Target, a helix-turn-helix transcriptional regulator from Mycobacteriaceae, possibly one domain of it: MKVTRNLEVSEESRRAADLTRTARHLIRDLVAAREAKNLTAAEVAEMVGVHRSVISKFENQTEDPKLSTLLRYAHAVGVDLDFGVRQSNSRTPRRLRPGSSIYSPVGQTTPL
Starting binder, a minibinder of 63 residues: SIENNPFLSPRQKILFPGMQKLFKARGDKKGIALLEKVLAEKRPPTAKQQDELLDLYDAAIAQ

This is the structural model for those sequences.
């Protein structure tokens, strides 16, 4: 039961938004990994064995991807995934900064 | 309606009604207009539309 504030935002609604944002950030990190390795979407589609439209829909997030597509994409771009489950309402939806990636591709590391 | 929109994912059918209610309660004309546009289009929401809706929703929650 929510009794705070003059406006009710259900816990269900908040959780749905947090899960959606988390999923979208993960896919963006995967696309960043592909770009860091100078792989095209067409090349990833070939490596995964699907039509390019499957990769395009995955990257643009116009549909919910199958878990298998997400895993095969990650494999093709050479990254690992780390999944965890924790209590809802932990107040830490910013596991990663917007626009940042936990992936550090070799091609982006330039000797200074 | 949102629940019967064939272009929305099951998660969006849960998420978007809460967004719509909040935008209307706050008089957030930008959020209302964007969501109505998304619901009227005969295609899934684009990545940019989804991100903007989430940002507007977060801003509406904060105020």
């Amino acid at each position: 039961m929510k009794v705070t504030r003059n406006l009710e935002v259900s816990e269900e609604s908040r959780r749905a938004a947090d899960l959606t944002r988390t999923a979208r950030h993960l896919i963006r990190d995967l696309v960043a990994a592909r770009e860091a390795k100078n792989l095209t979407a067409a090349e990833v589609a070939e490596m995964v064995g699907v039509h390019r439209s499957v990769i395009s829909k995955f990257e643009n997030q116009t549909e919910d991807p199958k878990l298998s597509t997400l895993l095969r994409y990650a494999h093709a771009v050479g990254v690992d995934l780390d999944f965890g489950v924790r209590q809802s309402n932990s107040r830490t939806p910013r596991r990663l900064r917007p626009g940042s990636s936990i992936y550090s591709p070799v091609g982006q590391t330039t000797p200074l | 309606s949102i629940e019967n929109n064939p272009f929305l994912s099951p998660r969006q059918k849960i998420l978007f009604p809460g967004m719509q209610k909040l935008f209307k309660a706050r008089g957030d004309k930008k959020g209302i207009a964007l969501l109505e546009k998304v619901l009227a289009e005969k295609r899934p929401p684009t990545a940019k539309q989804q991100d903007e809706l989430l940002d507007l929703y977060d801003a509406a929650i904060a105020q």

Regulators of this family typically use the helix-turn-helix to bind DNA. The site considered here lies mostly on target helices, with Glu12, Ser13, Arg14, Ala16, Ala17, Leu19, Thr20, Arg21, Arg24, Arg28, Glu59 and Asn60. Loops add Asn6, Glu8, Val9, Gln61, Thr62 and Asp64. It therefore mixes small and greasy residues with arginines and a few acids.

The structures and the binding outcomes below are all computed; nothing has been measured. The starting binder is the first incumbent, and the model does not place it on the target with any confidence, so its contacts cannot be read. Each round mutates the incumbent of the moment.

### Round 1: positions 47 and 51

Consequence of Ala47Met/Asp51Ser: weakened binding, by prediction. The starting binder remains the incumbent. Both residues sit on the binder's third helix, where the first mutation adds a long greasy side chain and the second removes a negative charge. Neither the old nor the new complex has a trustworthy pose, so contacts cannot explain the drop.

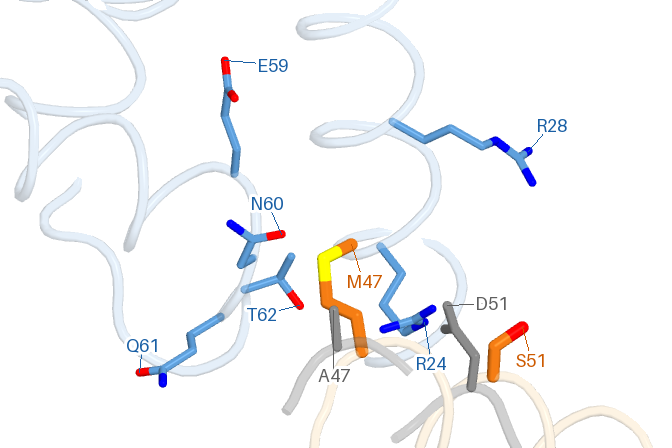
The target bound by the Ala47Met/Asp51Ser variant, with the old side chains in gray, the new ones in orange and target residues Arg24, Arg28, Glu59, Asn60, Gln61 and Thr62 in blue. Each close-up shows one of several predicted models, with close polar atoms joined by dashes; the text goes by what most predictions agree on, which may be fewer bonds.

### Round 2: positions 45 and 57

After Pro45Tyr/Tyr57Pro, the predicted affinity for the target is lower, and the incumbent stays. Position 45 is in the loop before the third helix; position 57 is within that helix. Again no pose is reliable before or after. Proline generally disrupts the middle of a helix, which may contribute, but the two changes are not separated.

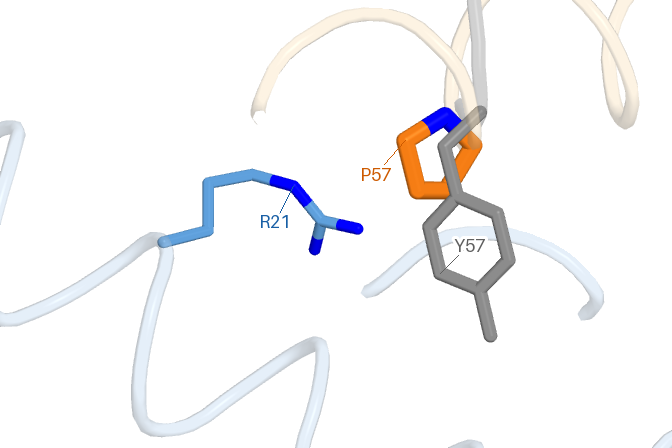
Close-up of Tyr57Pro, with the old binder laid onto the new pose and target residue Arg21 drawn.

### Round 3: positions 15, 17 and 43

The Leu15Met/Pro17Val/Arg43Lys variant is predicted to associate far more readily than the incumbent, and it takes over that role. The model now gives a confident pose. Met15, on the first helix, lies against the target's Ala16, Ala17 and Thr20, where a flexible, greasy side chain plausibly suits a surface of small residues. Val17, on the same helix, and Lys43, in a loop, make no steady contact with the target. The gain belongs to the three mutations together.

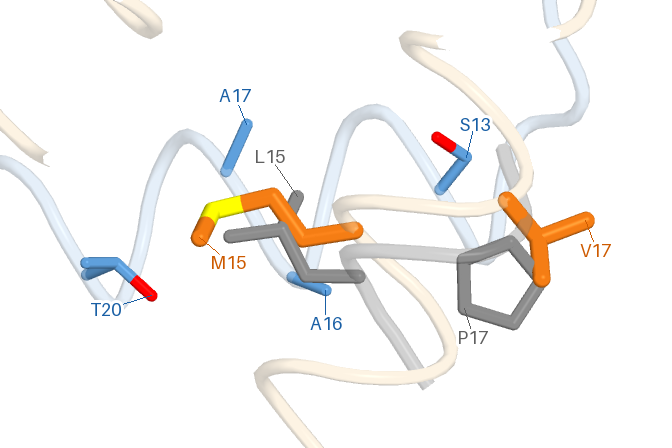
Close-up of Leu15Met and Pro17Val, with target residues Ser13, Ala16, Ala17 and Thr20.

### Round 4: position 58

Consequence of Asp58Glu: preserved binding, by prediction. The change is not carried forward. Asp58, on the third helix, forms a salt bridge with the target's Arg21, and Glu58 forms the same one. The shared negative charge probably matters more here than the extra length.

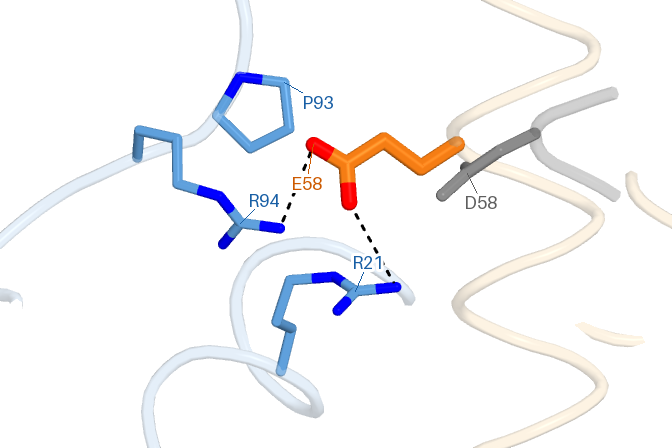
Close-up of Asp58Glu, with target residues Arg21, Pro93 and Arg94.

### Round 5: positions 22 and 47

After Leu22Phe/Ala47Asp, the predicted affinity for the target is much lower, and the incumbent stays. Leu22, on the first helix, rests against the target's Val9; Ala47, on the third, lightly touches Arg24 and Asn60. With both replaced, the confident pose is gone. Phenylalanine may be too bulky beside Val9, but this pair cannot show which mutation does the harm.

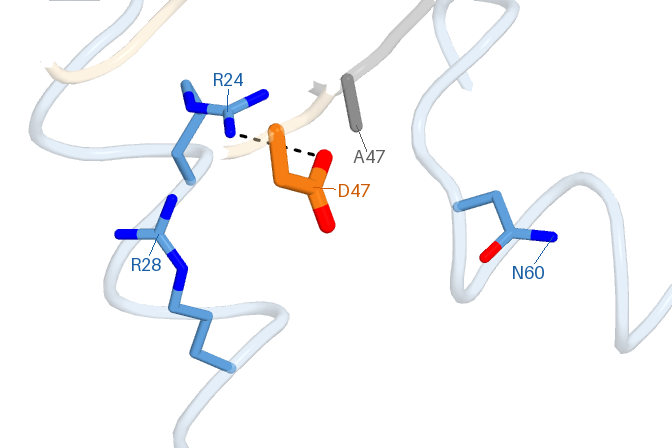
Close-up of Ala47Asp, with target residues Arg24, Arg28 and Asn60.

### Round 6: position 11

The Arg11Tyr variant is predicted to associate far less readily than the incumbent, which is retained. On the first helix, Arg11 does three things: it packs against the target's Ala16, hydrogen-bonds to Thr20 and forms a salt bridge with Asp64. With tyrosine the reliable pose disappears. Tyrosine has no positive charge to offer Asp64, a likely reason for the loss.

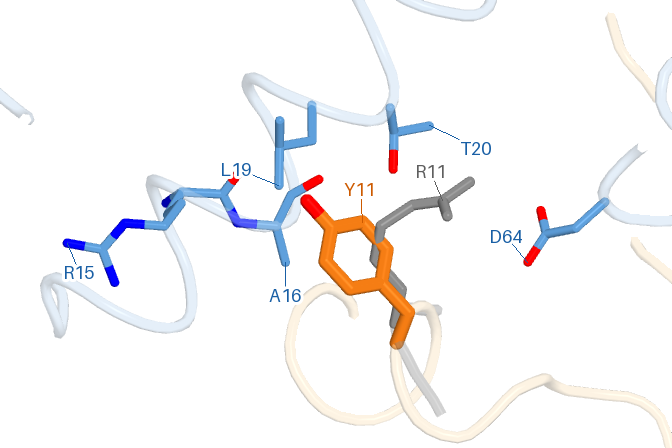
Close-up of Arg11Tyr, laid onto the earlier design's pose, with target residues Arg15, Ala16, Leu19, Thr20 and Asp64.

### Round 7: positions 11 and 61

Consequence of Arg11His/Ile61Gly: weakened binding, by prediction. The incumbent is unchanged. His11 keeps only a slight touch on the target's Ala16, without the links to Thr20 and Asp64. On the third helix, Ile61 grazes Asn6, Val9 and Arg14, and Gly61 has no side chain to do so. The salt bridge between the binder's Arg26 and the target's Glu8 also disappears. Histidine, mostly uncharged at neutral pH, is probably a poor stand-in for arginine, though Ile61Gly may share the blame.

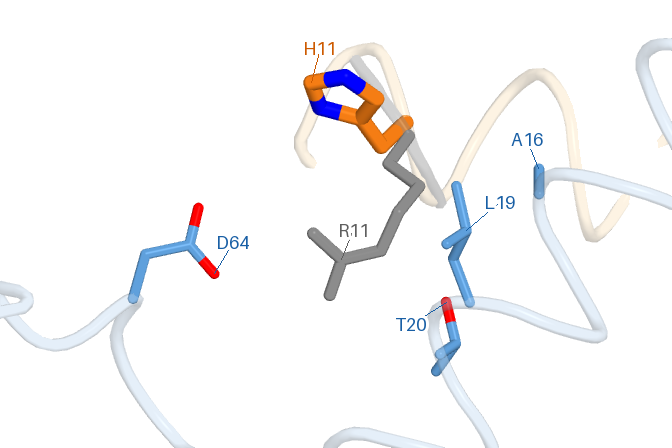
Close-up of Arg11His, with target residues Ala16, Leu19, Thr20 and Asp64.

### Round 8: positions 11, 18 and 61

After Arg11Phe/Gly18Asp/Ile61Leu, the predicted affinity for the target is lower, and the incumbent holds. There are new contacts: Phe11 lies against the target's Ala16 and Leu19, Asp18 packs on Val9 and Ser13 and hydrogen-bonds to Ser10 and Ser13, and Leu61 rests on Val9. The binder's Gln50 also reaches Arg24. Against this, Arg11 loses its polar links, Ile14 leaves Ala16, Leu22 leaves Val9, and Arg26 loses Glu8. The new contacts apparently do not repay the lost ones, including two salt bridges, but the mutations cannot be judged singly.

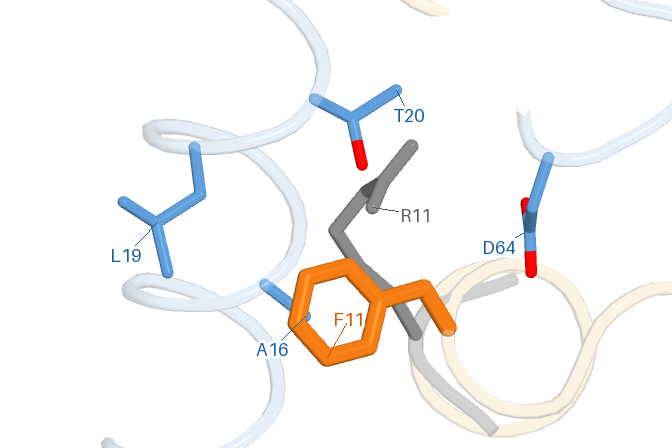
Close-up of Arg11Phe, with target residues Ala16, Leu19, Thr20 and Asp64.

### Round 9: position 11

The Arg11Asp variant is predicted to associate less readily than the incumbent, which stays in place. The pose shifts, and Asp11 only brushes the target's Ala16. The binder's Ile14 no longer packs on Ala16, nor does Arg26 pair with Glu8. Reversing the charge replaces attraction to the target's Asp64 with likely repulsion.

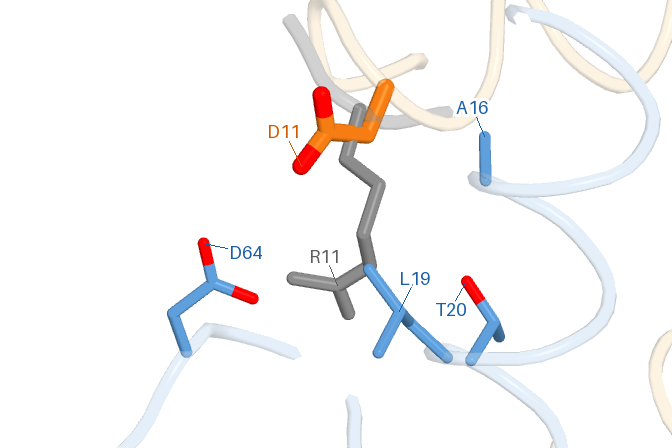
Close-up of Arg11Asp, with target residues Ala16, Leu19, Thr20 and Asp64.

### Round 10: positions 26 and 54

Consequence of Arg26Thr/Leu54Ile: strongly weakened binding, by prediction. The incumbent remains. Arg26, on the first helix, pairs with the target's Glu8, and Leu54, on the third, packs against Ala17 and Arg21. No confident pose survives the double change. Threonine cannot supply the positive charge that faces Glu8, but the share due to Leu54Ile is unknown.

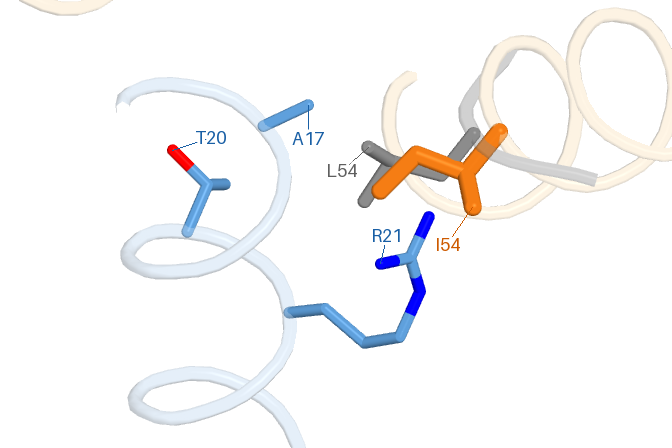
Close-up of Leu54Ile, laid onto the earlier design's pose, with target residues Ala17, Thr20 and Arg21.

### Round 11: position 9

After Ser9Arg, the predicted affinity for the target is about the same, and the mutation is not kept. Ser9, in the loop before the first helix, hardly reaches the target's Asp64. Arg9 packs on Glu63 and forms a salt bridge with Asp64, yet there is no predicted gain. One possibility is that Arg11 already satisfies Asp64, making a second positive charge redundant.

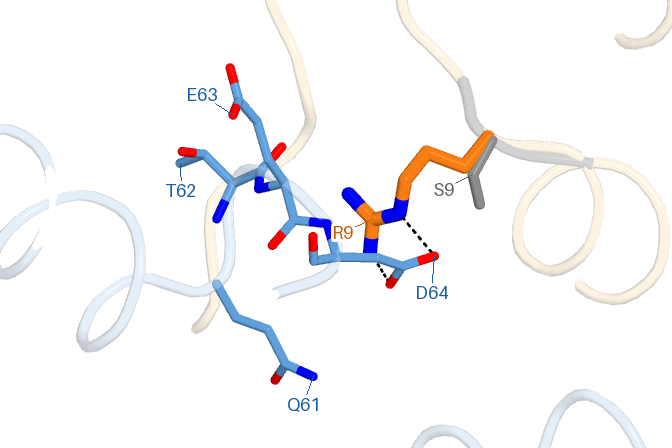
Close-up of Ser9Arg, with target residues Gln61, Thr62, Glu63 and Asp64.

### Round 12: positions 15 and 19

The Met15Ile/Met19Arg variant is predicted to associate far less readily than the incumbent, which is kept. Met15 packs on the target's Ala16, Ala17 and Thr20; Met19, also on the first helix, has no steady contact. The confident pose is lost. Isoleucine is stiffer and branched close to the backbone, so it may fill this surface less well, but the effect of Met19Arg is not isolated.

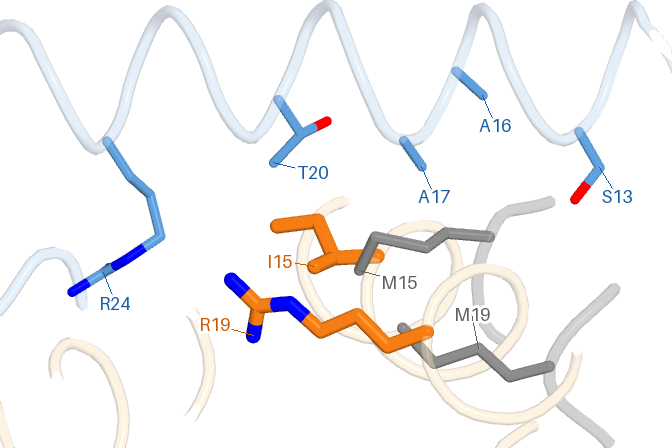
Close-up of Met15Ile and Met19Arg, with target residues Ser13, Ala16, Ala17, Thr20 and Arg24.

### Round 13: positions 12 and 28

Consequence of Gln12Met/Asp28Ser: strengthened binding, by prediction. This variant becomes the incumbent. Gln12, on the first helix, makes no steady contact, while Met12 lightly touches the target's Thr20. Position 28, in a loop, stays clear of the target either way. Elsewhere, the binder's Ala25 now packs on Glu8, Pro44 on Thr62 and Gln50 on Arg24. These added contacts fit the improvement, but neither mutation can claim it alone.

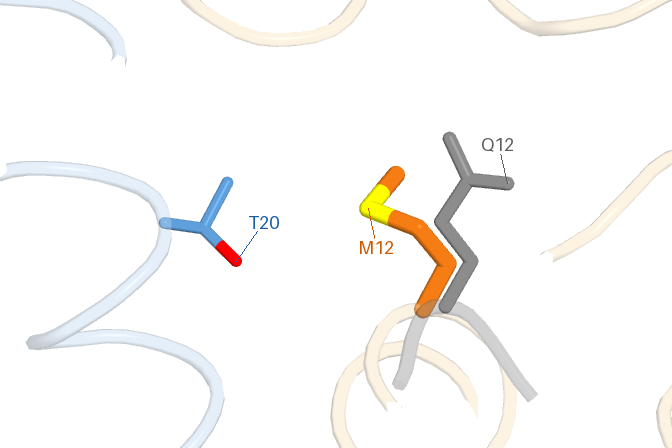
Close-up of Gln12Met, with target residue Thr20.

### Round 14: position 5

After Asn5Tyr, the predicted affinity for the target is about the same, and the incumbent stays. Position 5 is in the loop near the binder's start, and neither side chain makes steady contact with the target. A large aromatic ring probably adds little where it has nothing to pack against.

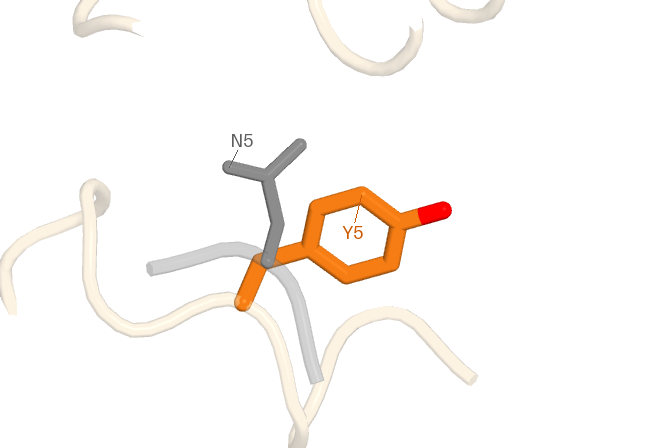
Close-up of Asn5Tyr, with no target residue close enough to be drawn.

### Round 15: positions 22, 47 and 54

The Leu22Phe/Ala47Pro/Leu54Ala variant is predicted to associate far less readily than the incumbent, which is retained. Leu22 packs on the target's Val9. Ala47 packs on Asn60 and shares a backbone-to-backbone hydrogen bond with it. Leu54 covers Ala17, Thr20 and Arg21. After the triple change no pose is reliable. Alanine is too small to replace leucine's greasy contact, one likely cost among three that cannot be separated.

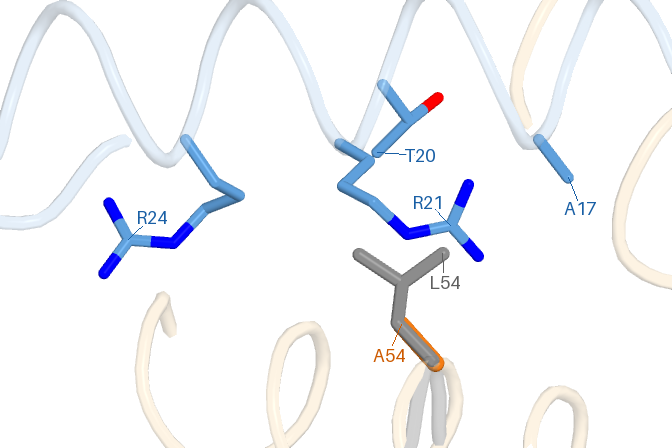
Close-up of Leu54Ala, laid onto the earlier design's pose, with target residues Ala17, Thr20, Arg21 and Arg24.

### Round 16: position 46

Consequence of Thr46Asn: strengthened binding, by prediction. The variant becomes the incumbent. Thr46, in the loop leading into the third helix, lightly touches the target's Asn60; Asn46 touches both Asn60 and Gln61. A polar amide plausibly suits these amide-bearing neighbors, although the change in contact is small.

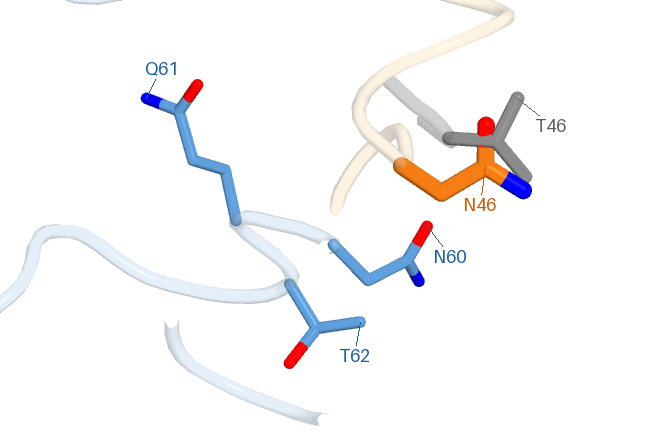
Close-up of Thr46Asn, with target residues Asn60, Gln61 and Thr62.

### Round 17: position 51

After Asp51Glu, the predicted affinity for the target is much lower, and the incumbent stands. Asp51, on the third helix, forms salt bridges with the target's Arg24 and Arg28. Glu51 packs on Arg24 and keeps that bridge but loses the one to Arg28, while the binder's Tyr57 gains a hydrogen bond to Ser13. The charge is unchanged, so the extra length probably matters, though one lost bridge only partly accounts for so large a drop.

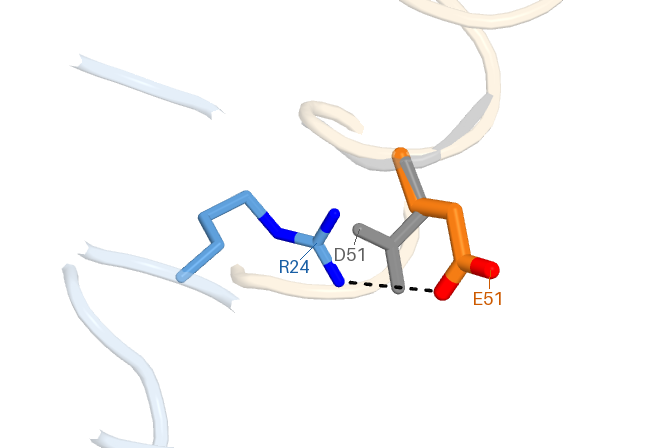
Close-up of Asp51Glu, with the old binder laid onto the new pose and target residue Arg24 drawn.

### The final design and what the target wants

The best design overall is the Round 16 variant, predicted to bind far better than the starting binder. It carries Gln12Met, Leu15Met, Pro17Val, Asp28Ser, Arg43Lys and Thr46Asn.

Final binder: SIENNPFLSPRMKIMFVGMQKLFKARGSKKGIALLEKVLAEKKPPNAKQQDELLDLYDAAIAQ

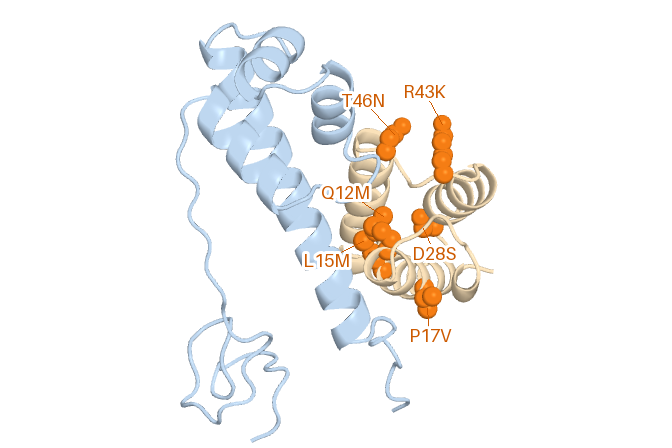
The whole final complex, with the target in pale blue, the binder in pale orange and the side chains that differ from the start as orange spheres.

On the first helix, the predictions favor arginine at position 11, which serves Ala16, Thr20 and Asp64 on the target at once; none of the tyrosine, histidine, phenylalanine or aspartate variants matches it. They also favor greasy side chains facing the target's small residues: Ile14 and Met15 near Ala16, and Leu22 on Val9. Phenylalanine at 22 and isoleucine at 15 appear only in losing combinations, so caution there is provisional.

On the third helix, the target's arginines call for acids. Position 51 favors aspartate specifically, whereas position 58 accepts aspartate or glutamate. Leu54 supplies greasy cover over Ala17, Thr20 and Arg21, and Ala47 sits close to Asn60; replacements at both fare badly, but always in company. Just before this helix, asparagine at 46 is favored beside Asn60 and Gln61.

What to avoid, on these predictions, is giving up the positive charge at 11 or lengthening the acid at 51. Extra contacts are no guarantee either: a new salt bridge at position 9 brings no predicted gain.